The starting design is a nanobody that lays its CDR3 along a strand of an acyl-CoA thioesterase from Eubacteriales.

Target sequence: MNFVYERKINYYETDKMGIVHHSNYIRFLEEARAYWLESIGLSMQELERRGYTIPTLEVRIKYKRHVTCGDIITIRPAVTEYNGLRITVCYEVLNKANASTVIEAMTKHCFTSDKLKPINMKKHDMEIYQKFEDLFSLAKNSEEKWTKFAQ

Starting nanobody: EVKLVESGGGLVQPGGSLRLSCAASGFTYPITEMAWYRQTPGKQRDLVADIDSGGSTNYGDSVKGRFTISRDNTKNTVYLQMNSLKPEDTAVYYCTAKVLVRADQDISIYSWGQGTQVTVSS

Backbone model:
């Protein structure tokens, strides 16, 4: 499925230099991921209702270009690794005005119960497992190249 | 679940017409704009036409006067009437929907369909 998250940069998200504080990008990635999952029926509220959480294990960001208050960024997520226990999401983050890369980003997550016990979604919930597998297949079948991050 | 389903693509001779349809379902936020984009292999997606909820339209320069976008807000369906088709119009046509999820922070989501092939050849 093709999904794009678009948001305007607010003044309070910038630092003294007038550019987005590097830490706020992590929040923007979470926003995009949350709305993306909501669009396939897996809002955070729905996952909690079913007794699941998806904690973040790792965030990696390469900072390429600055954006400032009033700029618009677009975020396009993709599942680049998936096996029902762990999931890796990569993000294309562009300045809408000129399509230039703002950051290159990746997050890694695992699937847990509401008591933070690791679970295998293929065994616990085939519906949810399949939804993420479909996202993974979509990214795998595209000709897009995603940033590789060293382990 | 959010779905955008395009239909109406196909093979047509130059000078012919096609009507594309795109039905939107599963949206929990108001759709503020629907649009058609097209893409040929190796090129960026180009705006063909867009229409907002109030009926205001915008067209790409290469299709003005030949294509007409319309919208049925009660069915969340957008249409693209394509007349006087040219070989240059050959592309995959994608339906898009823009929803405003946080108006107070100017936050939007764009969803895209899987596309429908239009081929114009003699």
């Amino acid at each position: 499925m093709n999904f794009v998250y678009e948001r305007k940069i607010n003044y309070y998200e910038t630092d003294k230099m007038g550019i987005v504080h590097h830490s706020n990008y992590i929040r923007f990635l979470e926003e995009a991921r949350a709305y993306w999952l909501e669009s396939i029926g897996l809002s955070m509220q729905e996952l909690e209702r079913r007794g699941y959480t998806i904690p973040t294990l790792e965030v990696r960001i390469k900072y390429k270009r600055h954006v400032t208050c009033g700029d618009i960024i677009t975020i396009r997520p993709a599942v680049t690794e998936y096996n029902g226990l762990r999931i890796t999401v990569c993000y294309e983050v562009l300045n809408k005005a000129n399509a230039s890369t703002v950051i290159e980003a990746m997050t890694k997550h695992c699937f847990t119960s509401d008591k933070l016990k690791p679970i295998n979604m293929k065994k616990h919930d085939m519906e949810i497992y399949q939804k993420f597998e479909d996202l993974f297949s979509l990214a795998k079948n595209s000709e897009e190249k995603w940033t590789k991050f060293a382990q | 679940e959010v779905k955008l389903v395009e239909s109406g693509g196909g093979l047509v001779q130059p000078g012919g017409s096609l009507r594309l349809s795109c039905a939107a379902s599963g949206f929990t936020y108001p759709i503020t704009e629907m649009a058609w984009y097209r893409q040929t292999p190796g090129k960026q997606r180009d705006l063909v036409a867009d229409i907002d909820s109030g009926g205001s339209t915008n067209y790409g320069d290469s299709v003005k006067g030949r294509f007409t976008i319309s919208r049925d807000n009660t069915k969340n369906t957008v249409y693209l009437q394509m007349n006087s088709l040219k070989p240059e119009d050959t592309a995959v046509y994608y339906c898009t929907a823009k929803v405003l999820v946080r108006a107070d922070q100017d936050i939007s989501i764009y969803s895209w369909g899987q596309g429908t092939q239009v081929t114009v050849s003699s």

Residues are numbered sequentially along each chain, not by an antibody scheme. All structures and binding effects here are computed predictions, not experimental measurements.

Binder residues S108, Y110 and W112 form backbone hydrogen bonds with target E6, V4 and N2, respectively. Binder V101 and I109 rest against Y35 on a target helix, where the binder's Y29 meets E38 and its V2 meets S39. Binder E1 forms a salt bridge with target K131.

Each candidate is compared with the template, the best design so far, from which it is made.

## Candidate 1: Y110T

Binder Y110, in CDR3, pairs with the backbone of target V4 and hydrogen-bonds to E6 and K96. Against the template, the Y110T variant is predicted to bind tighter, and the edit is carried forward.

Threonine keeps only the backbone bond, while binder D106 gains a salt bridge with target K8. A small, beta-branched residue probably suits the strand well enough to outweigh the lost contacts.

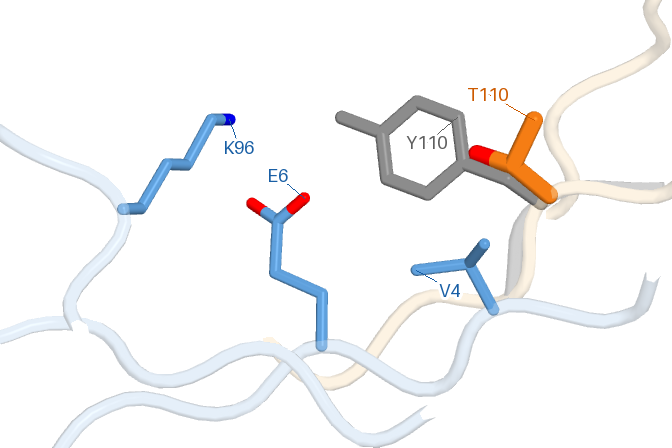
Y110T near target V4, E6 and K96, with the old side chain gray, the new one orange and target residues blue. The close-ups each come from a single predicted structure, whose polar contacts are dashed; the text follows the consensus of the predictions, so the two can differ.

## Candidate 2: Q105T

Binder Q105, in CDR3, only grazes target K8. What Q105T produces is much weaker predicted binding, so glutamine stays.

The variant cannot be placed reliably on the target. So light a contact does not explain so large a loss.

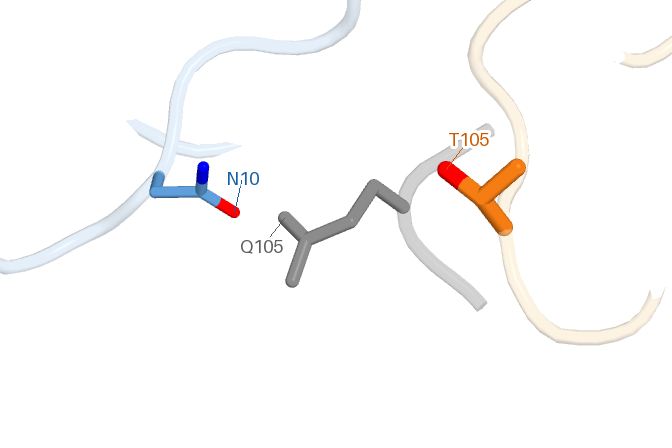
Q105T shown with target N10.

## Candidate 3: I109L

Binder I109 lies against the rings of target F3 and Y35. The I109L variant shows essentially unchanged binding in the prediction, and the template stands.

Leucine keeps both contacts and also reaches target Y5. This aromatic patch seems to accept either of these equally sized hydrophobic side chains.

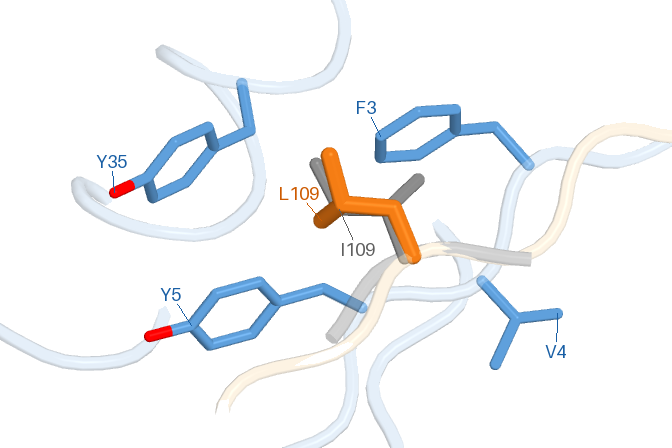
I109L with target F3, V4, Y5 and Y35.

## Candidate 4: Y29K

Binder Y29, in CDR1, rests on target E38 and hydrogen-bonds to it. Y29K leads to a loss of predicted affinity and is set aside.

Despite its complementary charge, lysine finds no lasting contact. A rigid ring may hold a hydrogen-bond donor against the glutamate better than a flexible chain can.

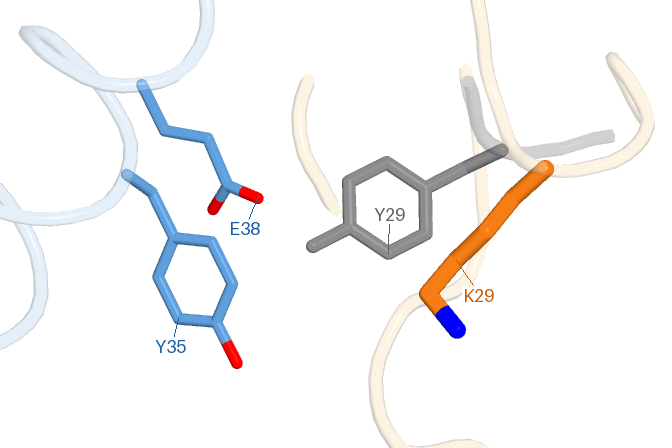
Y29K with target Y35 and E38.

## Candidate 5: S108N and T110M

Binder S108 and T110 pair with the backbone of target E6 and V4. Together, S108N and T110M weaken modelled binding, and neither is kept.

Both backbone bonds survive, but binder E1 loses its packing against target I40. The longer side chains may fit the paired strand less well, though this candidate cannot separate their effects.

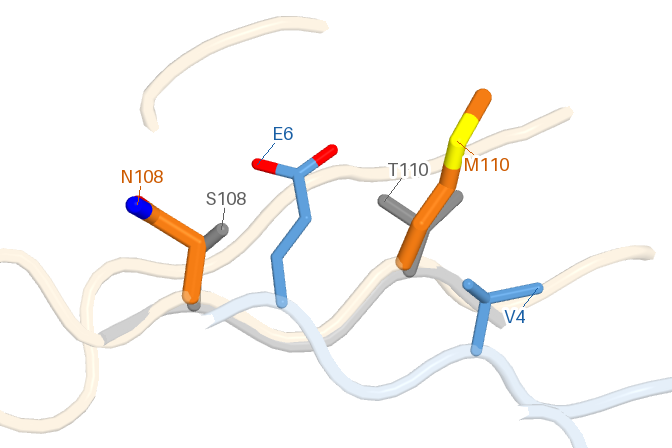
S108N and T110M with target V4 and E6.

## Candidate 6: T110D

Binder T110 holds target V4 through the backbone alone. The expected effect of T110D is that binding gets far weaker, so threonine remains.

No dependable bound arrangement emerges. Aspartate is a poor strand former and would bring negative charge near target E6, and either property could be responsible.

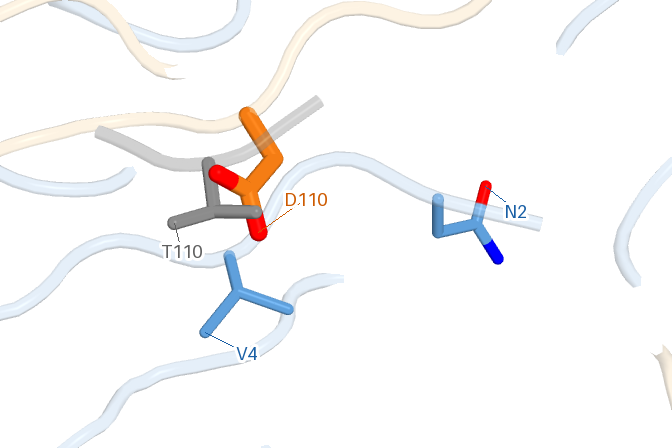
T110D with target N2 and V4.

## Candidate 7: Y29K and K98A

Binder Y29 bonds to target E38, while K98, in CDR3, sits near the like charge of target K96. With Y29K and K98A, the variant is predicted to bind far more weakly than the template, which is retained.

Its position on the target is uncertain. The loss exceeds that of Y29K alone, suggesting that binder K98 is useful despite its positive neighbour.

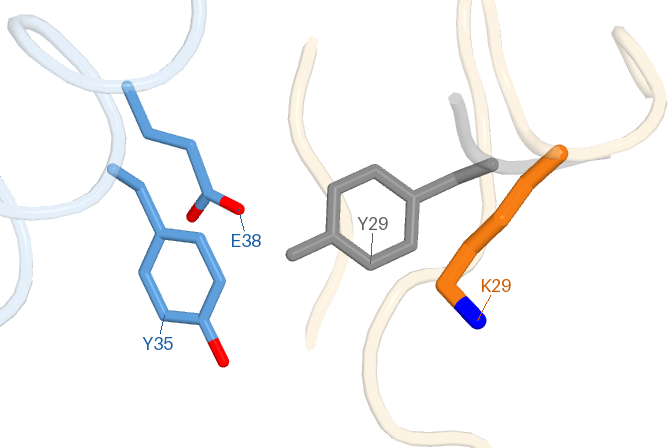
The Y29K edit with target Y35 and E38.

## Candidate 8: I109F and S111K

In CDR3, I109 contacts target F3 and Y35, and S111 just brushes target N2. I109F and S111K produce much tighter predicted binding, and both join Y110T in the template.

Phenylalanine meets the same two rings, while lysine lies against target S39 and hydrogen-bonds to it. Broader aromatic packing and a new hold on the helix could each contribute, but this comparison cannot divide the credit.

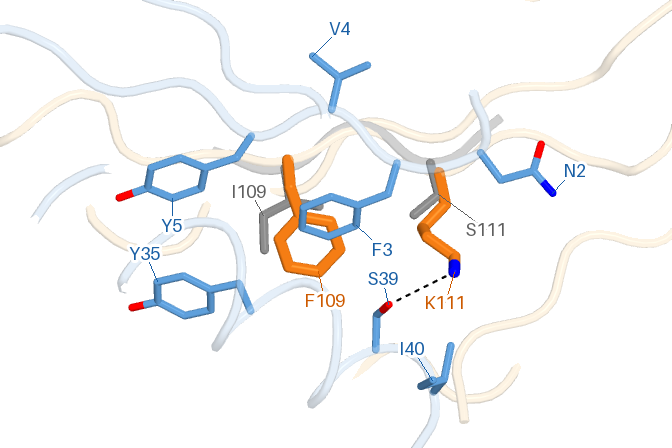
I109F and S111K with target residues including N2, F3, Y35 and S39.

## Candidate 9: Y29N

Binder Y29 still packs against and bonds to target E38. The Y29N variant shows poorer computed binding, so tyrosine stays.

Asparagine makes no stable contact. It can donate a hydrogen bond, but probably lacks the reach and packing surface of the ring.

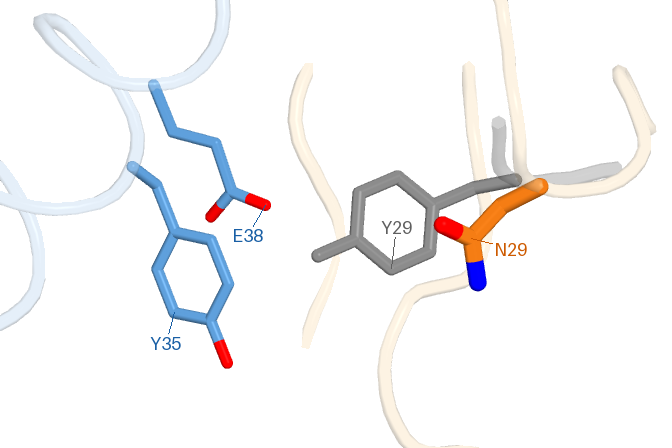
Y29N with target Y35 and E38.

## Candidate 10: T28E and Y29V

In CDR1, T28 skims target E38, the partner of binder Y29. T28E with Y29V gives a predicted affinity loss, and the pair is dropped.

Neither new residue settles against the target. Valine lacks tyrosine's length and hydroxyl, and the added glutamate may repel target E38, but their separate costs are unknown.

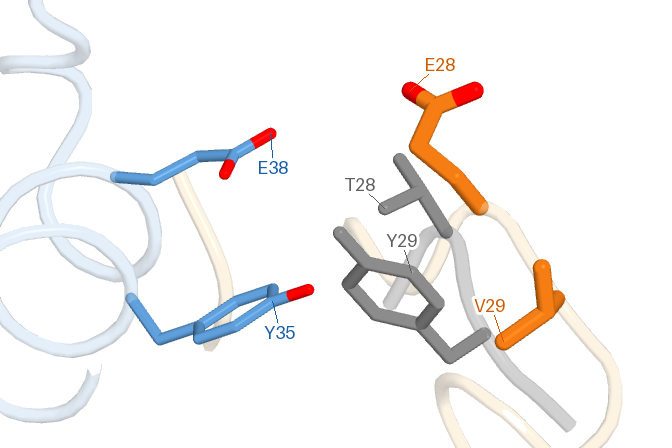
T28E and Y29V with target Y35 and E38.

## Candidate 11: K111S

Binder K111 packs against and hydrogen-bonds to target S39. K111S, which restores the starting residue, weakens predicted binding, so lysine is retained.

Serine makes only glancing contact with target N2 and F3. Because binder F109 is unchanged, this isolates a contribution from lysine, probably its reach to the helix.

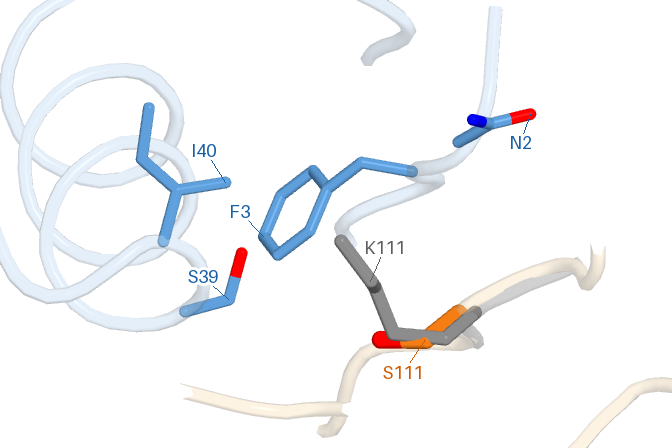
K111S with target N2, F3, S39 and I40.

## Candidate 12: V101Y and S108V

In CDR3, V101 leans on target Y35 and S108 pairs with target E6. V101Y and S108V are expected to make binding far weaker, and the template is unchanged.

The model finds no convincing placement. Tyrosine might crowd the helix, or valine might fit poorly beside target E6, but neither edit is tested alone.

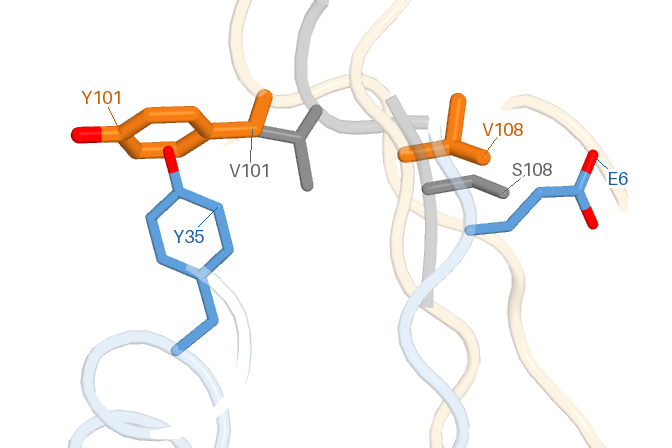
V101Y and S108V with target E6 and Y35.

## Candidate 13: T110L

Binder T110 makes its backbone bond to target V4. Relative to the template, the T110L variant is predicted to bind far more weakly and is not kept.

That bond persists and binder S108 gains a hydrogen bond to target E6, but binder F109 loses contact with target Y35. Leucine, larger than threonine and not beta-branched, may shift the strand and disturb the neighbouring packing.

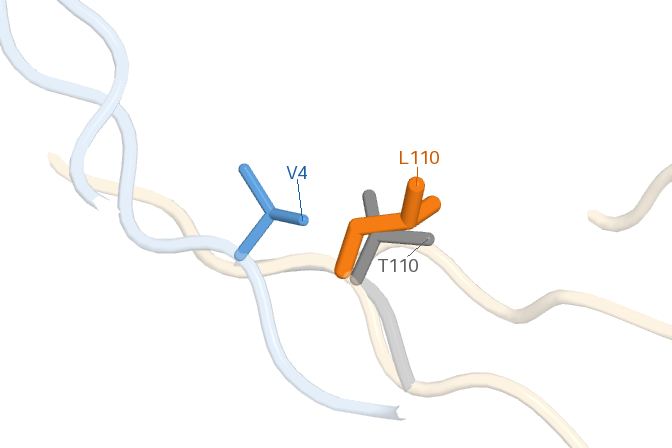
T110L with target V4.

## Candidate 14: S108N

Binder S108 pairs backbone to backbone with target E6. On its own, S108N brings a loss in predicted affinity, so serine stays.

Asparagine keeps the bond and even adds packing against E6, so the contacts do not explain the result. Its low preference for strands may play a part.

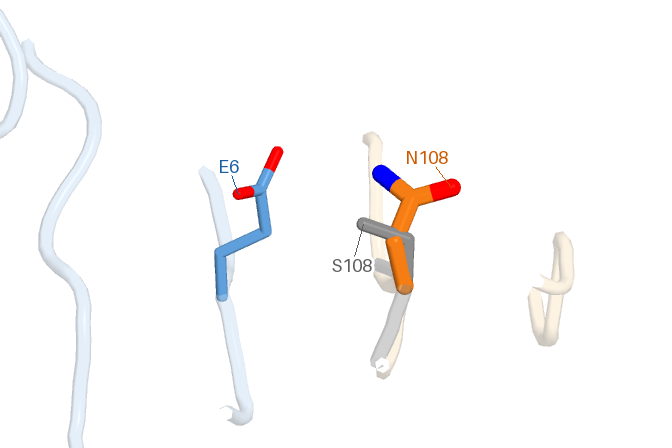
S108N with target E6.

## Candidate 15: S108D

The same binder serine, opposite target E6, now becomes aspartate. S108D sharply weakens modelled binding and is discarded.

No well-defined complex is obtained. Asparagine has a similar shape and costs less, so repulsion from the target glutamate plausibly adds to a poor fit in the strand.

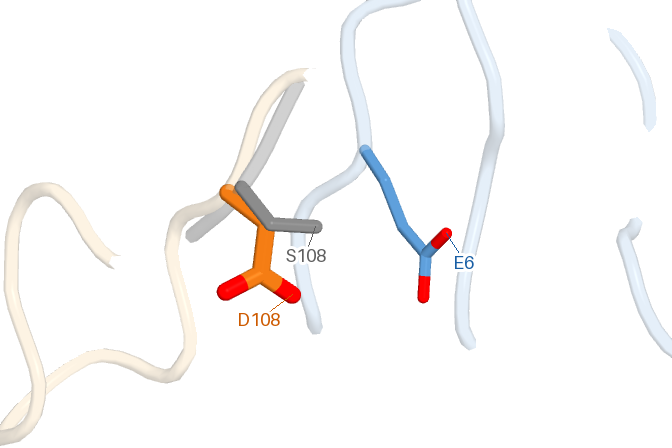
S108D with target E6.

## Candidate 16: K98L

In the current template, binder K98 forms a salt bridge with target E6 while lying near target K96. The predicted effect of K98L is that binding gets far weaker, so lysine remains.

The variant has no reliable docking position. The salt bridge probably outweighs the nearby repulsion, which also fits the large loss when K98A accompanies Y29K.

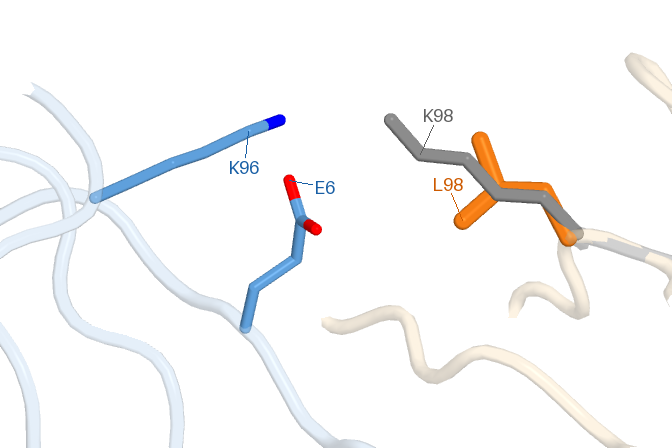
K98L laid onto the template's pose, with target E6 and K96.

## The best design and what the target favors

Candidate 8, carrying Y110T, I109F and S111K, ranks highest. Its interface is modelled with confidence, and its predicted binding is far better than that of the start.

Final nanobody: EVKLVESGGGLVQPGGSLRLSCAASGFTYPITEMAWYRQTPGKQRDLVADIDSGGSTNYGDSVKGRFTISRDNTKNTVYLQMNSLKPEDTAVYYCTAKVLVRADQDISFTKWGQGTQVTVSS

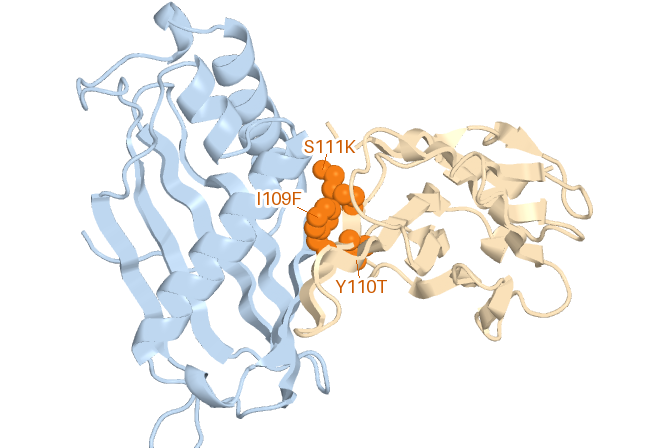
The whole final complex, with the target pale blue, the binder pale orange and side chains that differ from the start as orange spheres.

The predictions favor a binder that pairs with the target's N-terminal strand, here through the backbones of Q105, S108, T110 and W112. Side chains matter even at these positions: glutamine is preferred to threonine at 105, and the small, uncharged serine and threonine do best at 108 and 110.

Around that strand, they favor a hydrophobic residue at binder position 109 against target F3 and Y35, lysine at 111 reaching target S39, lysine at 98 meeting target E6, and tyrosine at 29 on target E38. Binder E1, V2, V101, D106 and I107 add contacts, though no candidate isolates their preferences.

The predictions argue against aspartate or bulkier residues at binder positions 108 and 110, against removing either lysine, and against trading the ring at 29 for a shorter or more flexible side chain.